Binding a mixed greasy and acidic face of a Dps-family protein

How does a small binder hold a surface that offers both greasy patches and many negative charges? Greasy side chains want to be buried against their own kind, while acids want a positive charge or a hydrogen bond. The target is a DNA-binding ferritin-like protein of the Dps family, from Bacilli, and the binder is a nanobody. Structures and outcomes alike are computed, each effect on binding being judged from how a prediction model scores the modelled interface; nothing here is measured.

Target sequence: MENKRSLLDCMLGLEEKKVWKAMEARAKELPESYYEDYKALQKYLWISGTGEWEQSKLIFNGLLDLLEELAAEGRQLTDVTGPDVAAFCDELAENKDWRDKYRQKLNKSVKLEEI
Starting nanobody, the first incumbent: QVQLVESGGGLVQAGGSLRLSCAVSGRDFSKNAMGWFRQAPGKEREFVATISSGGVGTLYADSVKGRFTISRDTAKNMVFLQMNSLKIEDTALYYCAVSRESFIFRFRSERSYAYWGQGTQVTVSS

Residues are numbered sequentially along each chain. On the target, Leu58, Ile59, Leu66, Phe88, Leu92 and Trp98 supply grease, Asp65, Glu69, Glu73, Glu91 and Asp97 supply negative charge, and Arg26 and Arg75 are positive exceptions. The binder meets them mainly through its three variable loops, CDR1 to CDR3.

Problem: In the incumbent, CDR2 Ser52 hydrogen-bonds target Glu91. CDR3 Phe103 packs against target Leu58, Ile59, Asn95 and Trp98, and Phe105 against Gly62, Leu66 and Leu92. What do the mutations Ser52 to His, Phe103 to Asn and Phe105 to Tyr do together?

Solution: The candidate is far inferior by the score, and the incumbent stays. The model finds no reliable placement, so no new contacts can be read. Polar groups among greasy target residues are a likely cause, though the three mutations cannot be separated.

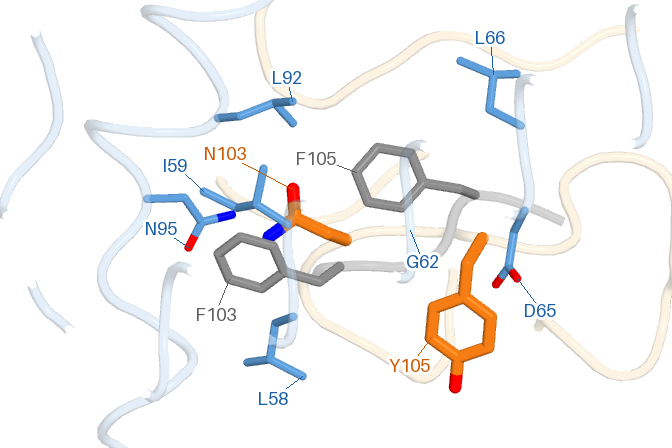
Phe103 to Asn and Phe105 to Tyr, laid onto the earlier pose, with old side chains gray, new ones orange and target residues such as Leu58, Ile59, Leu66 and Leu92 blue. Throughout, dashed lines are the polar contacts of just the one model drawn; the discussion ignores those that don't recur across predictions.

Problem: CDR2 Gly54 has no side chain, and its backbone hydrogen-bonds target Glu91. What follows from Gly54 to Leu?

Solution: The mutation is predicted to be strongly deleterious, and the incumbent is kept. The complex is no longer modelled with confidence. Leucine's added bulk probably does not suit this spot.

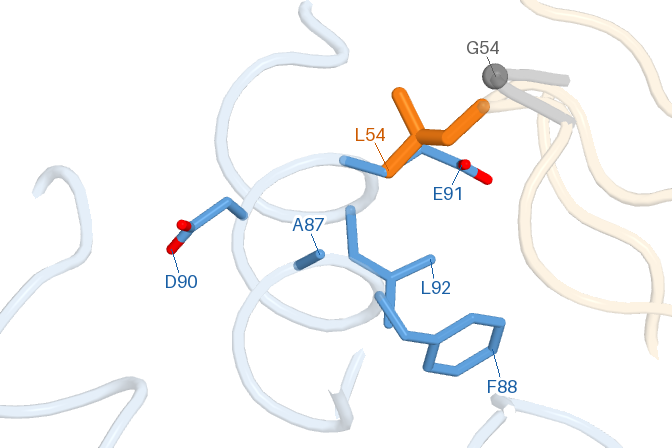
Gly54 to Leu, laid onto the earlier pose, near target Phe88, Glu91 and Leu92.

Problem: CDR3 Arg106 forms a salt bridge with target Asp65, though it also lies near the like-charged Arg26. Arg108 pairs with Glu73, close to Arg75. Ser109 has no steady contact. How does a candidate with Arg106 to Gly, Arg108 to Ser and Ser109 to Pro fare?

Solution: It is predicted to bind worse, so the incumbent remains. Gly106 and Ser108 only graze target Glu69, while the backbone of Ser102 gains a hydrogen bond to Asn95. Losing two positive charges beside acids may explain the drop, but the mutations came as a set.

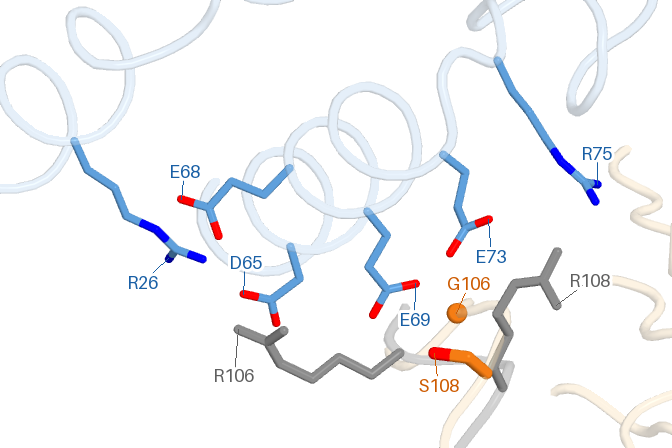
Arg106 to Gly and Arg108 to Ser, near target Asp65, Glu69, Glu73 and Arg75.

Problem: Take Arg108 alone, with its salt bridge to target Glu73 and its like-charged neighbor Arg75. What does Arg108 to Trp change?

Solution: The predicted effect is negative, and the incumbent holds. Trp108 packs against target Leu66 and Glu69, but Lys31 in CDR1 loses its backbone hydrogen bond to Asn95 and its packing there. A large, mostly nonpolar ring is probably a poor match for these acids.

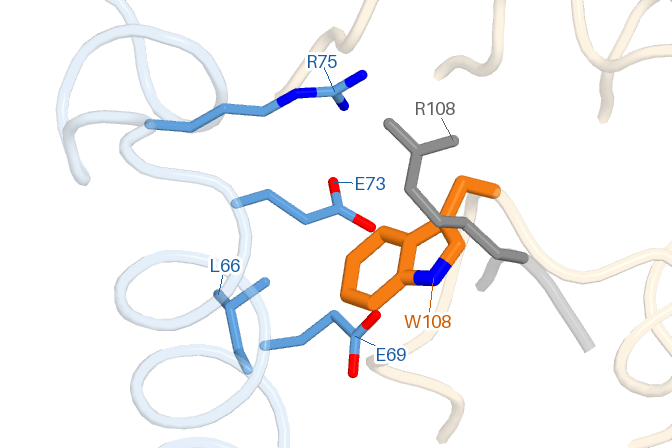
Arg108 to Trp, near target Leu66, Glu69, Glu73 and Arg75.

Problem: Arg106 again bridges to target Asp65, and its neighbor Phe107 makes only slight contact with Leu66 and Glu69. What happens with Arg106 to Gly plus Phe107 to Tyr?

Solution: This pair is predicted to diminish binding greatly, and the incumbent is unchanged. No dependable pose emerges. The lost positive charge is a plausible cause, but the pair alone cannot show which mutation matters.

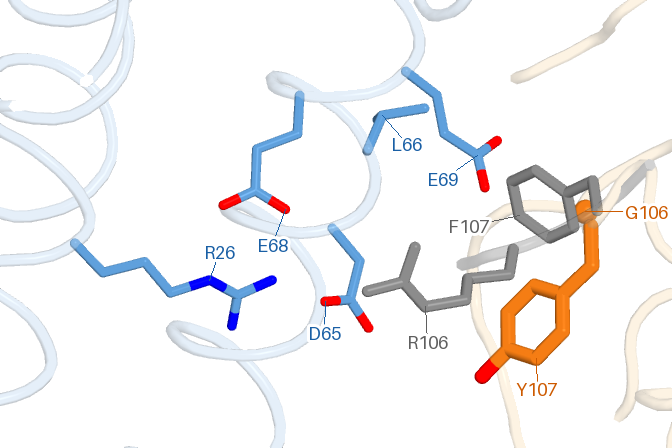
Arg106 to Gly and Phe107 to Tyr, laid onto the earlier pose, near target Asp65, Leu66 and Glu69.

Problem: CDR2 Ser53 lies near target Glu91 and Asn95 with little real contact. Does Ser53 to Asn help it take part?

Solution: By the score the candidate is inferior, and the incumbent stays in place. Yet Asn53 now packs against Glu91, Lys31 gains a salt bridge with Asp97, and Phe107 packs against Leu66. These contacts do not explain the result.

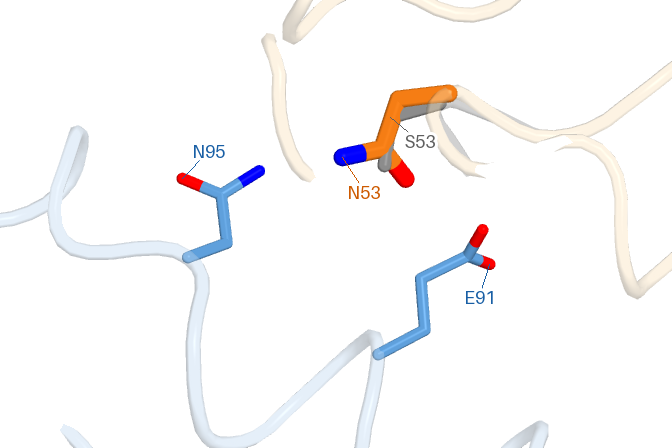
Ser53 to Asn, near target Glu91 and Asn95.

Problem: CDR2 Val56 packs against target Ala87, Phe88 and Glu91, and its backbone hydrogen-bonds Glu91. Can the site take Val56 to Trp?

Solution: The mutation is predicted to be highly deleterious, leaving the incumbent as it was. The model cannot settle on a pose. Tryptophan is much larger than valine, and that size is the likely obstacle.

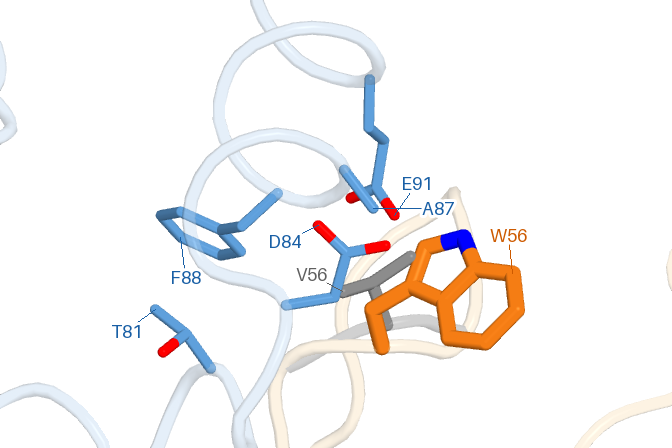
Val56 to Trp, laid onto the earlier pose, near target Ala87, Phe88 and Glu91.

Problem: Three contacts change at once: Lys31, which packs against target Asn95 and Asp97 and hydrogen-bonds Asn95 through its backbone; Gly54, with its backbone bond to Glu91; and Arg108, with its salt bridge to Glu73. What do Lys31 to Gln, Gly54 to Pro and Arg108 to Gln do?

Solution: The candidate is predicted to bind far worse and is dropped. Its interface cannot be read with any trust, and nothing here tells which of the three is responsible.

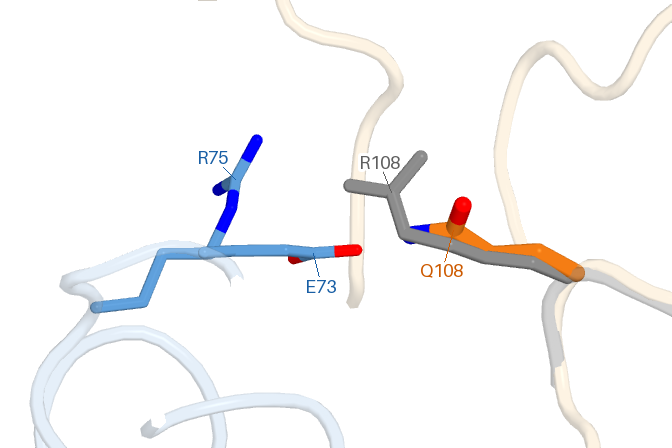
Arg108 to Gln, laid onto the earlier pose, near target Glu73 and Arg75.

Problem: Ser53 has its slight contact with target Glu91 and Asn95, Val56 its packing on Ala87, Phe88 and Glu91, and CDR3 Ser102 its packing on Asp97. What is the effect of Ser53 to Ile, Val56 to Pro and Ser102 to Asn?

Solution: The predicted effect is strongly negative, so the incumbent carries on. Again the model offers no trustworthy complex. The blame cannot be divided among the three.

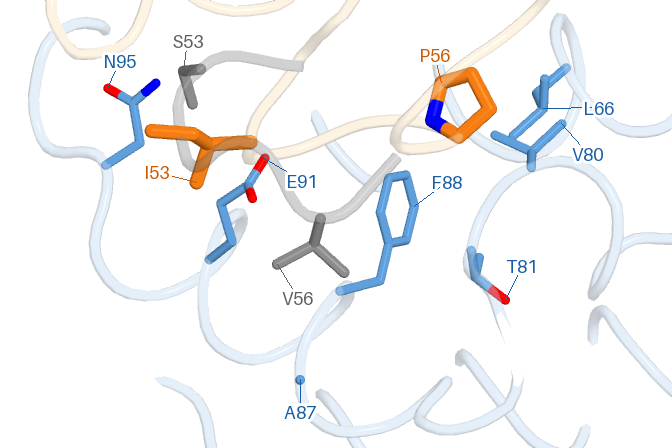
Ser53 to Ile and Val56 to Pro, laid onto the earlier pose, near target Ala87, Phe88, Glu91 and Asn95.

Problem: Ser53 once more, by itself, between target Glu91 and Asn95. What does a negative charge do here, in Ser53 to Glu?

Solution: The mutation is predicted to be neutral, and the incumbent is retained. Glu53 forms a hydrogen bond with Asn95; its like charge near Glu91 may offset that gain.

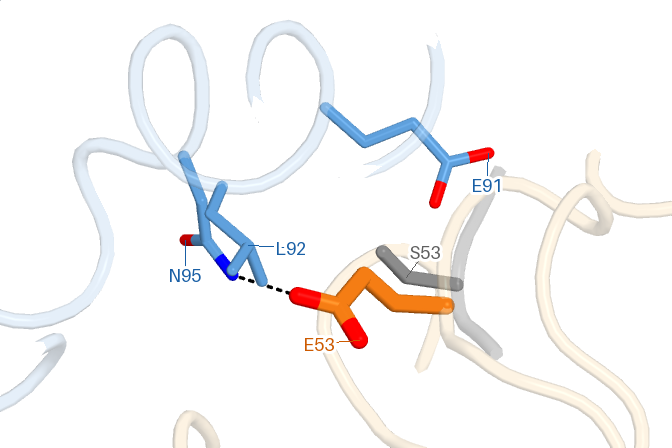
Ser53 to Glu, near target Glu91, Leu92 and Asn95.

Problem: CDR2 Leu59 packs against target Arg75, and Ser53 still has only its light touch. What comes of Ser53 to Thr with Leu59 to Phe?

Solution: The candidate is far inferior by the score, and the incumbent survives. No firm pose is available to show new contacts. The larger ring at position 59 may be at fault, but the threonine is not cleared.

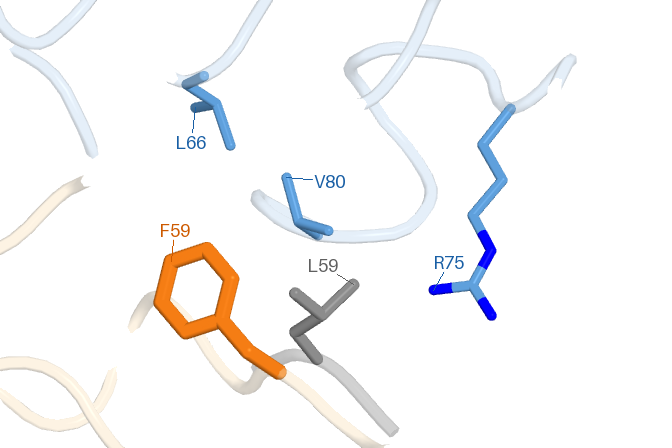
Leu59 to Phe, near target Leu66, Arg75 and Val80.

Problem: Arg106 and Arg108, with their salt bridges to target Asp65 and Glu73, change again, this time with Ser109 left alone. How do Arg106 to Gly and Arg108 to Ser score as a pair?

Solution: They are predicted to diminish binding by a large margin, and the incumbent stands. Ser108 hydrogen-bonds Glu69 and Glu73, and Phe107 packs against Leu66. But Gly106 has no steady contact, Phe103 loses Ile59 and Phe105 loses Leu92. The missing charge at 106 is a reasonable suspect, not a proven one.

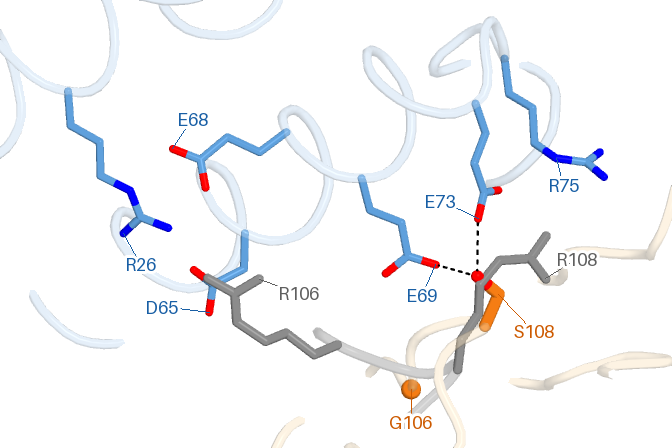
Arg106 to Gly and Arg108 to Ser without a change at 109, near target Asp65, Glu69 and Glu73.

Problem: CDR1 Asn32 makes slight contact with target Asp97, and Ser109 has no steady partner. What do two added positive charges do, in Asn32 to Arg and Ser109 to Lys?

Solution: The candidate is predicted to bind better and becomes the incumbent, so both mutations are carried forward. Arg32 forms a salt bridge with Asp97, while Lys109 comes only lightly against Glu69. Positive charge facing acids is the likely benefit, with the credit shared.

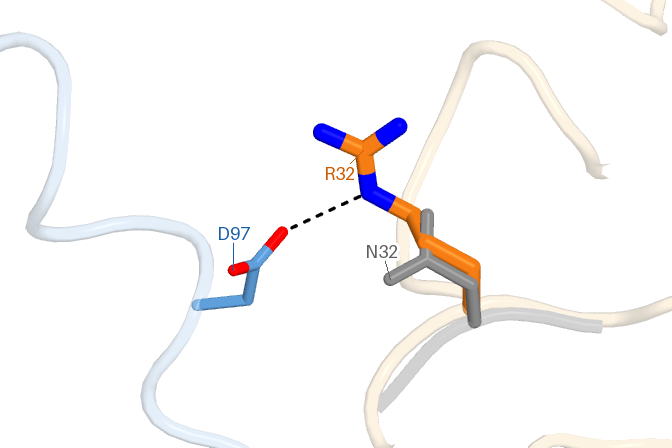
Asn32 to Arg, near target Asp97.

Problem: In this new incumbent, Arg108 bridges to both target Glu69 and Glu73, and Val56 keeps its packing on Ala87, Phe88 and Glu91. What follows from Val56 to Ile and Arg108 to Asp?

Solution: The pair is predicted to be severely deleterious, and the incumbent is not replaced. The pose is too uncertain to interpret. Aspartate would put a negative charge among acids, a likely problem, but isoleucine's share is unknown.

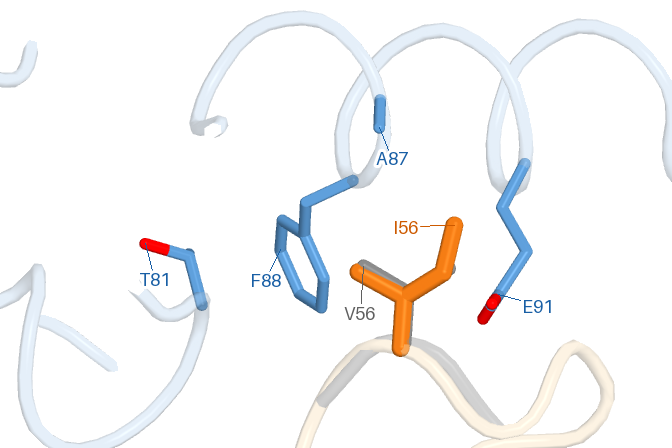
Val56 to Ile, laid onto the earlier pose, near target Ala87, Phe88 and Glu91.

Problem: Arg106 now forms salt bridges with target Asp65, Glu68 and Glu69. What does Arg106 to Gly do with nothing else altered?

Solution: The predicted effect is negative, and large; the incumbent is untouched. Confidence in the complex collapses. With no other mutation involved, the loss belongs to position 106, probably because glycine cannot replace the positive charge.

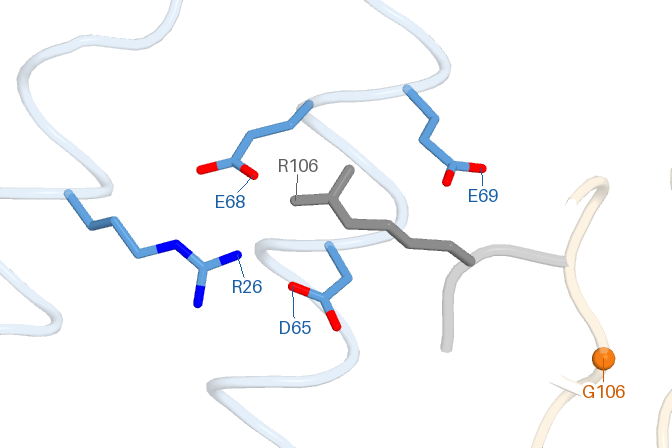
Arg106 to Gly alone, laid onto the earlier pose, near target Asp65, Glu68 and Glu69.

Problem: Arg108 has salt bridges to target Glu69 and Glu73, but also like-charged Arg75 close by. What does Arg108 to Ser do on its own?

Solution: The mutation is predicted to boost binding, and Ser108 joins the incumbent. It hydrogen-bonds Glu69. Perhaps a small polar residue keeps a link to the acids while removing the like charge near Arg75.

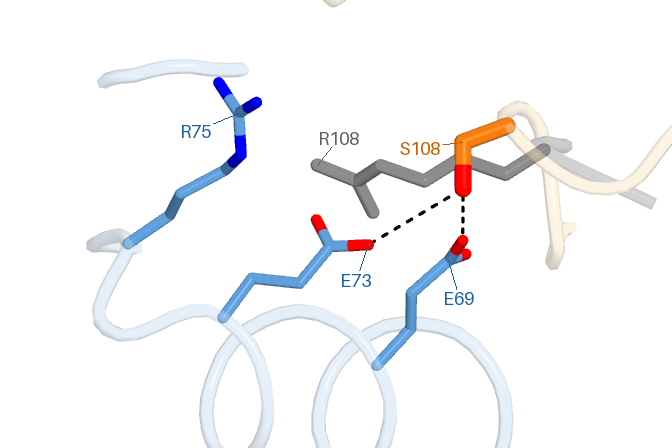
Arg108 to Ser alone, near target Glu69, Glu73 and Arg75.

Problem: Phe105 packs against target Gly62, Leu66 and Leu92, while Ile104 and Ser112, also in CDR3, have no steady contacts. What do Ile104 to Ser, Phe105 to Leu and Ser112 to Asn do together?

Solution: The candidate is superior by the score, and all three mutations enter the incumbent. Leu105 packs against Gly62, Leu63 and Leu92. Elsewhere Ser53 hydrogen-bonds Glu91, Phe103 adds Leu92 and Lys109 packs against Glu69, though Lys65 loses a salt bridge with Asp79. Leucine keeps position 105 greasy, but the gain cannot be assigned to any one mutation.

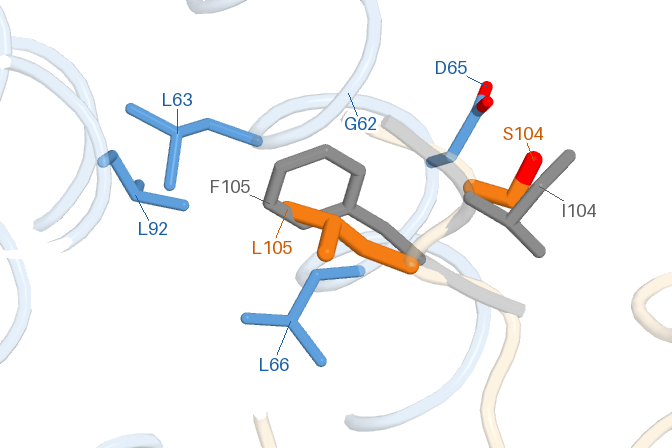
Ile104 to Ser and Phe105 to Leu, near target Gly62, Leu63, Leu66 and Leu92.

Problem: Ser52 hydrogen-bonds target Glu91, as does the backbone of Gly54. What happens when both gain rings, in Ser52 to His and Gly54 to Tyr?

Solution: The candidate is predicted to bind far worse, and the incumbent remains. The model gives no pose worth reading. Added bulk is the likely trouble, though the two mutations are not separated.

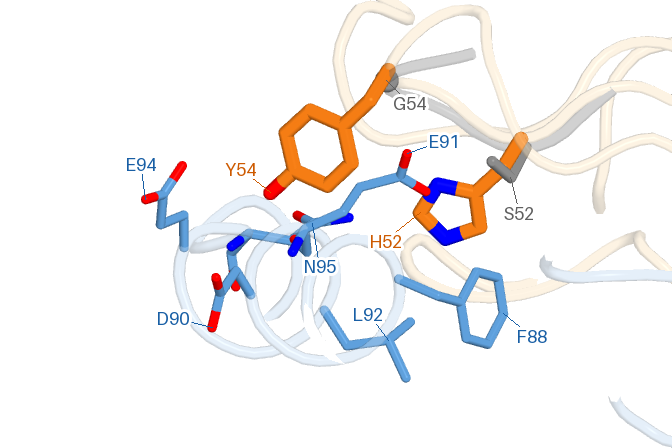
Ser52 to His and Gly54 to Tyr, laid onto the earlier pose, near target Phe88, Glu91 and Asn95.

The overall best is therefore the incumbent carrying Asn32 to Arg, Ile104 to Ser, Phe105 to Leu, Arg108 to Ser, Ser109 to Lys and Ser112 to Asn. It is predicted to bind far better than the starting nanobody, with a confidently modelled interface.

Final nanobody: QVQLVESGGGLVQAGGSLRLSCAVSGRDFSKRAMGWFRQAPGKEREFVATISSGGVGTLYADSVKGRFTISRDTAKNMVFLQMNSLKIEDTALYYCAVSRESFSLRFSKERNYAYWGQGTQVTVSS

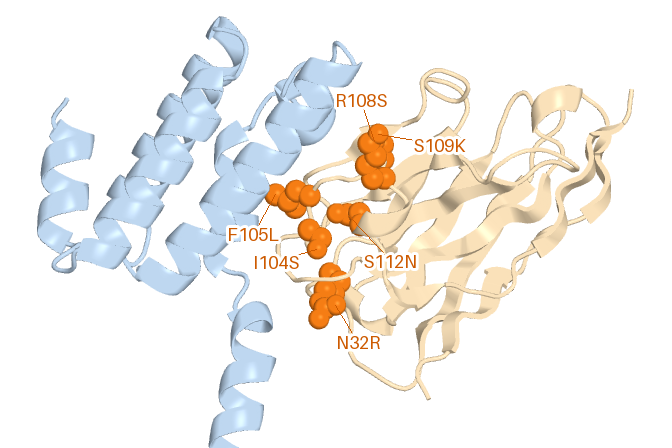
The whole final complex, with the target pale blue, the binder pale orange and the side chains that differ from the start shown as orange spheres.

What does this target want from a binder? The predictions favor a positive charge at 106, facing Asp65, Glu68 and Glu69; this is the clearest lesson, since glycine there fails alone as well as in company. They favor a small polar serine at 108, where tryptophan does worse, but only while Arg106 is kept. Arg32, opposite Asp97, and Lys109, near Glu69, look useful as a pair.

For the greasy patches, they favor Phe103 and a greasy residue at 105, with leucine there supported only as part of a set. In CDR2, they favor glycine at 54 and valine at 56: leucine at 54 and tryptophan at 56 each fail alone, and the other replacements tried there fail in combinations. Ser52 and Leu59 are best left alone, on less certain evidence. Position 53 accepts glutamate without gain, while asparagine is worse. What to avoid, then, is bulk at 54 and 56, loss of charge at 106 and, more tentatively, polar groups at 103 and 105.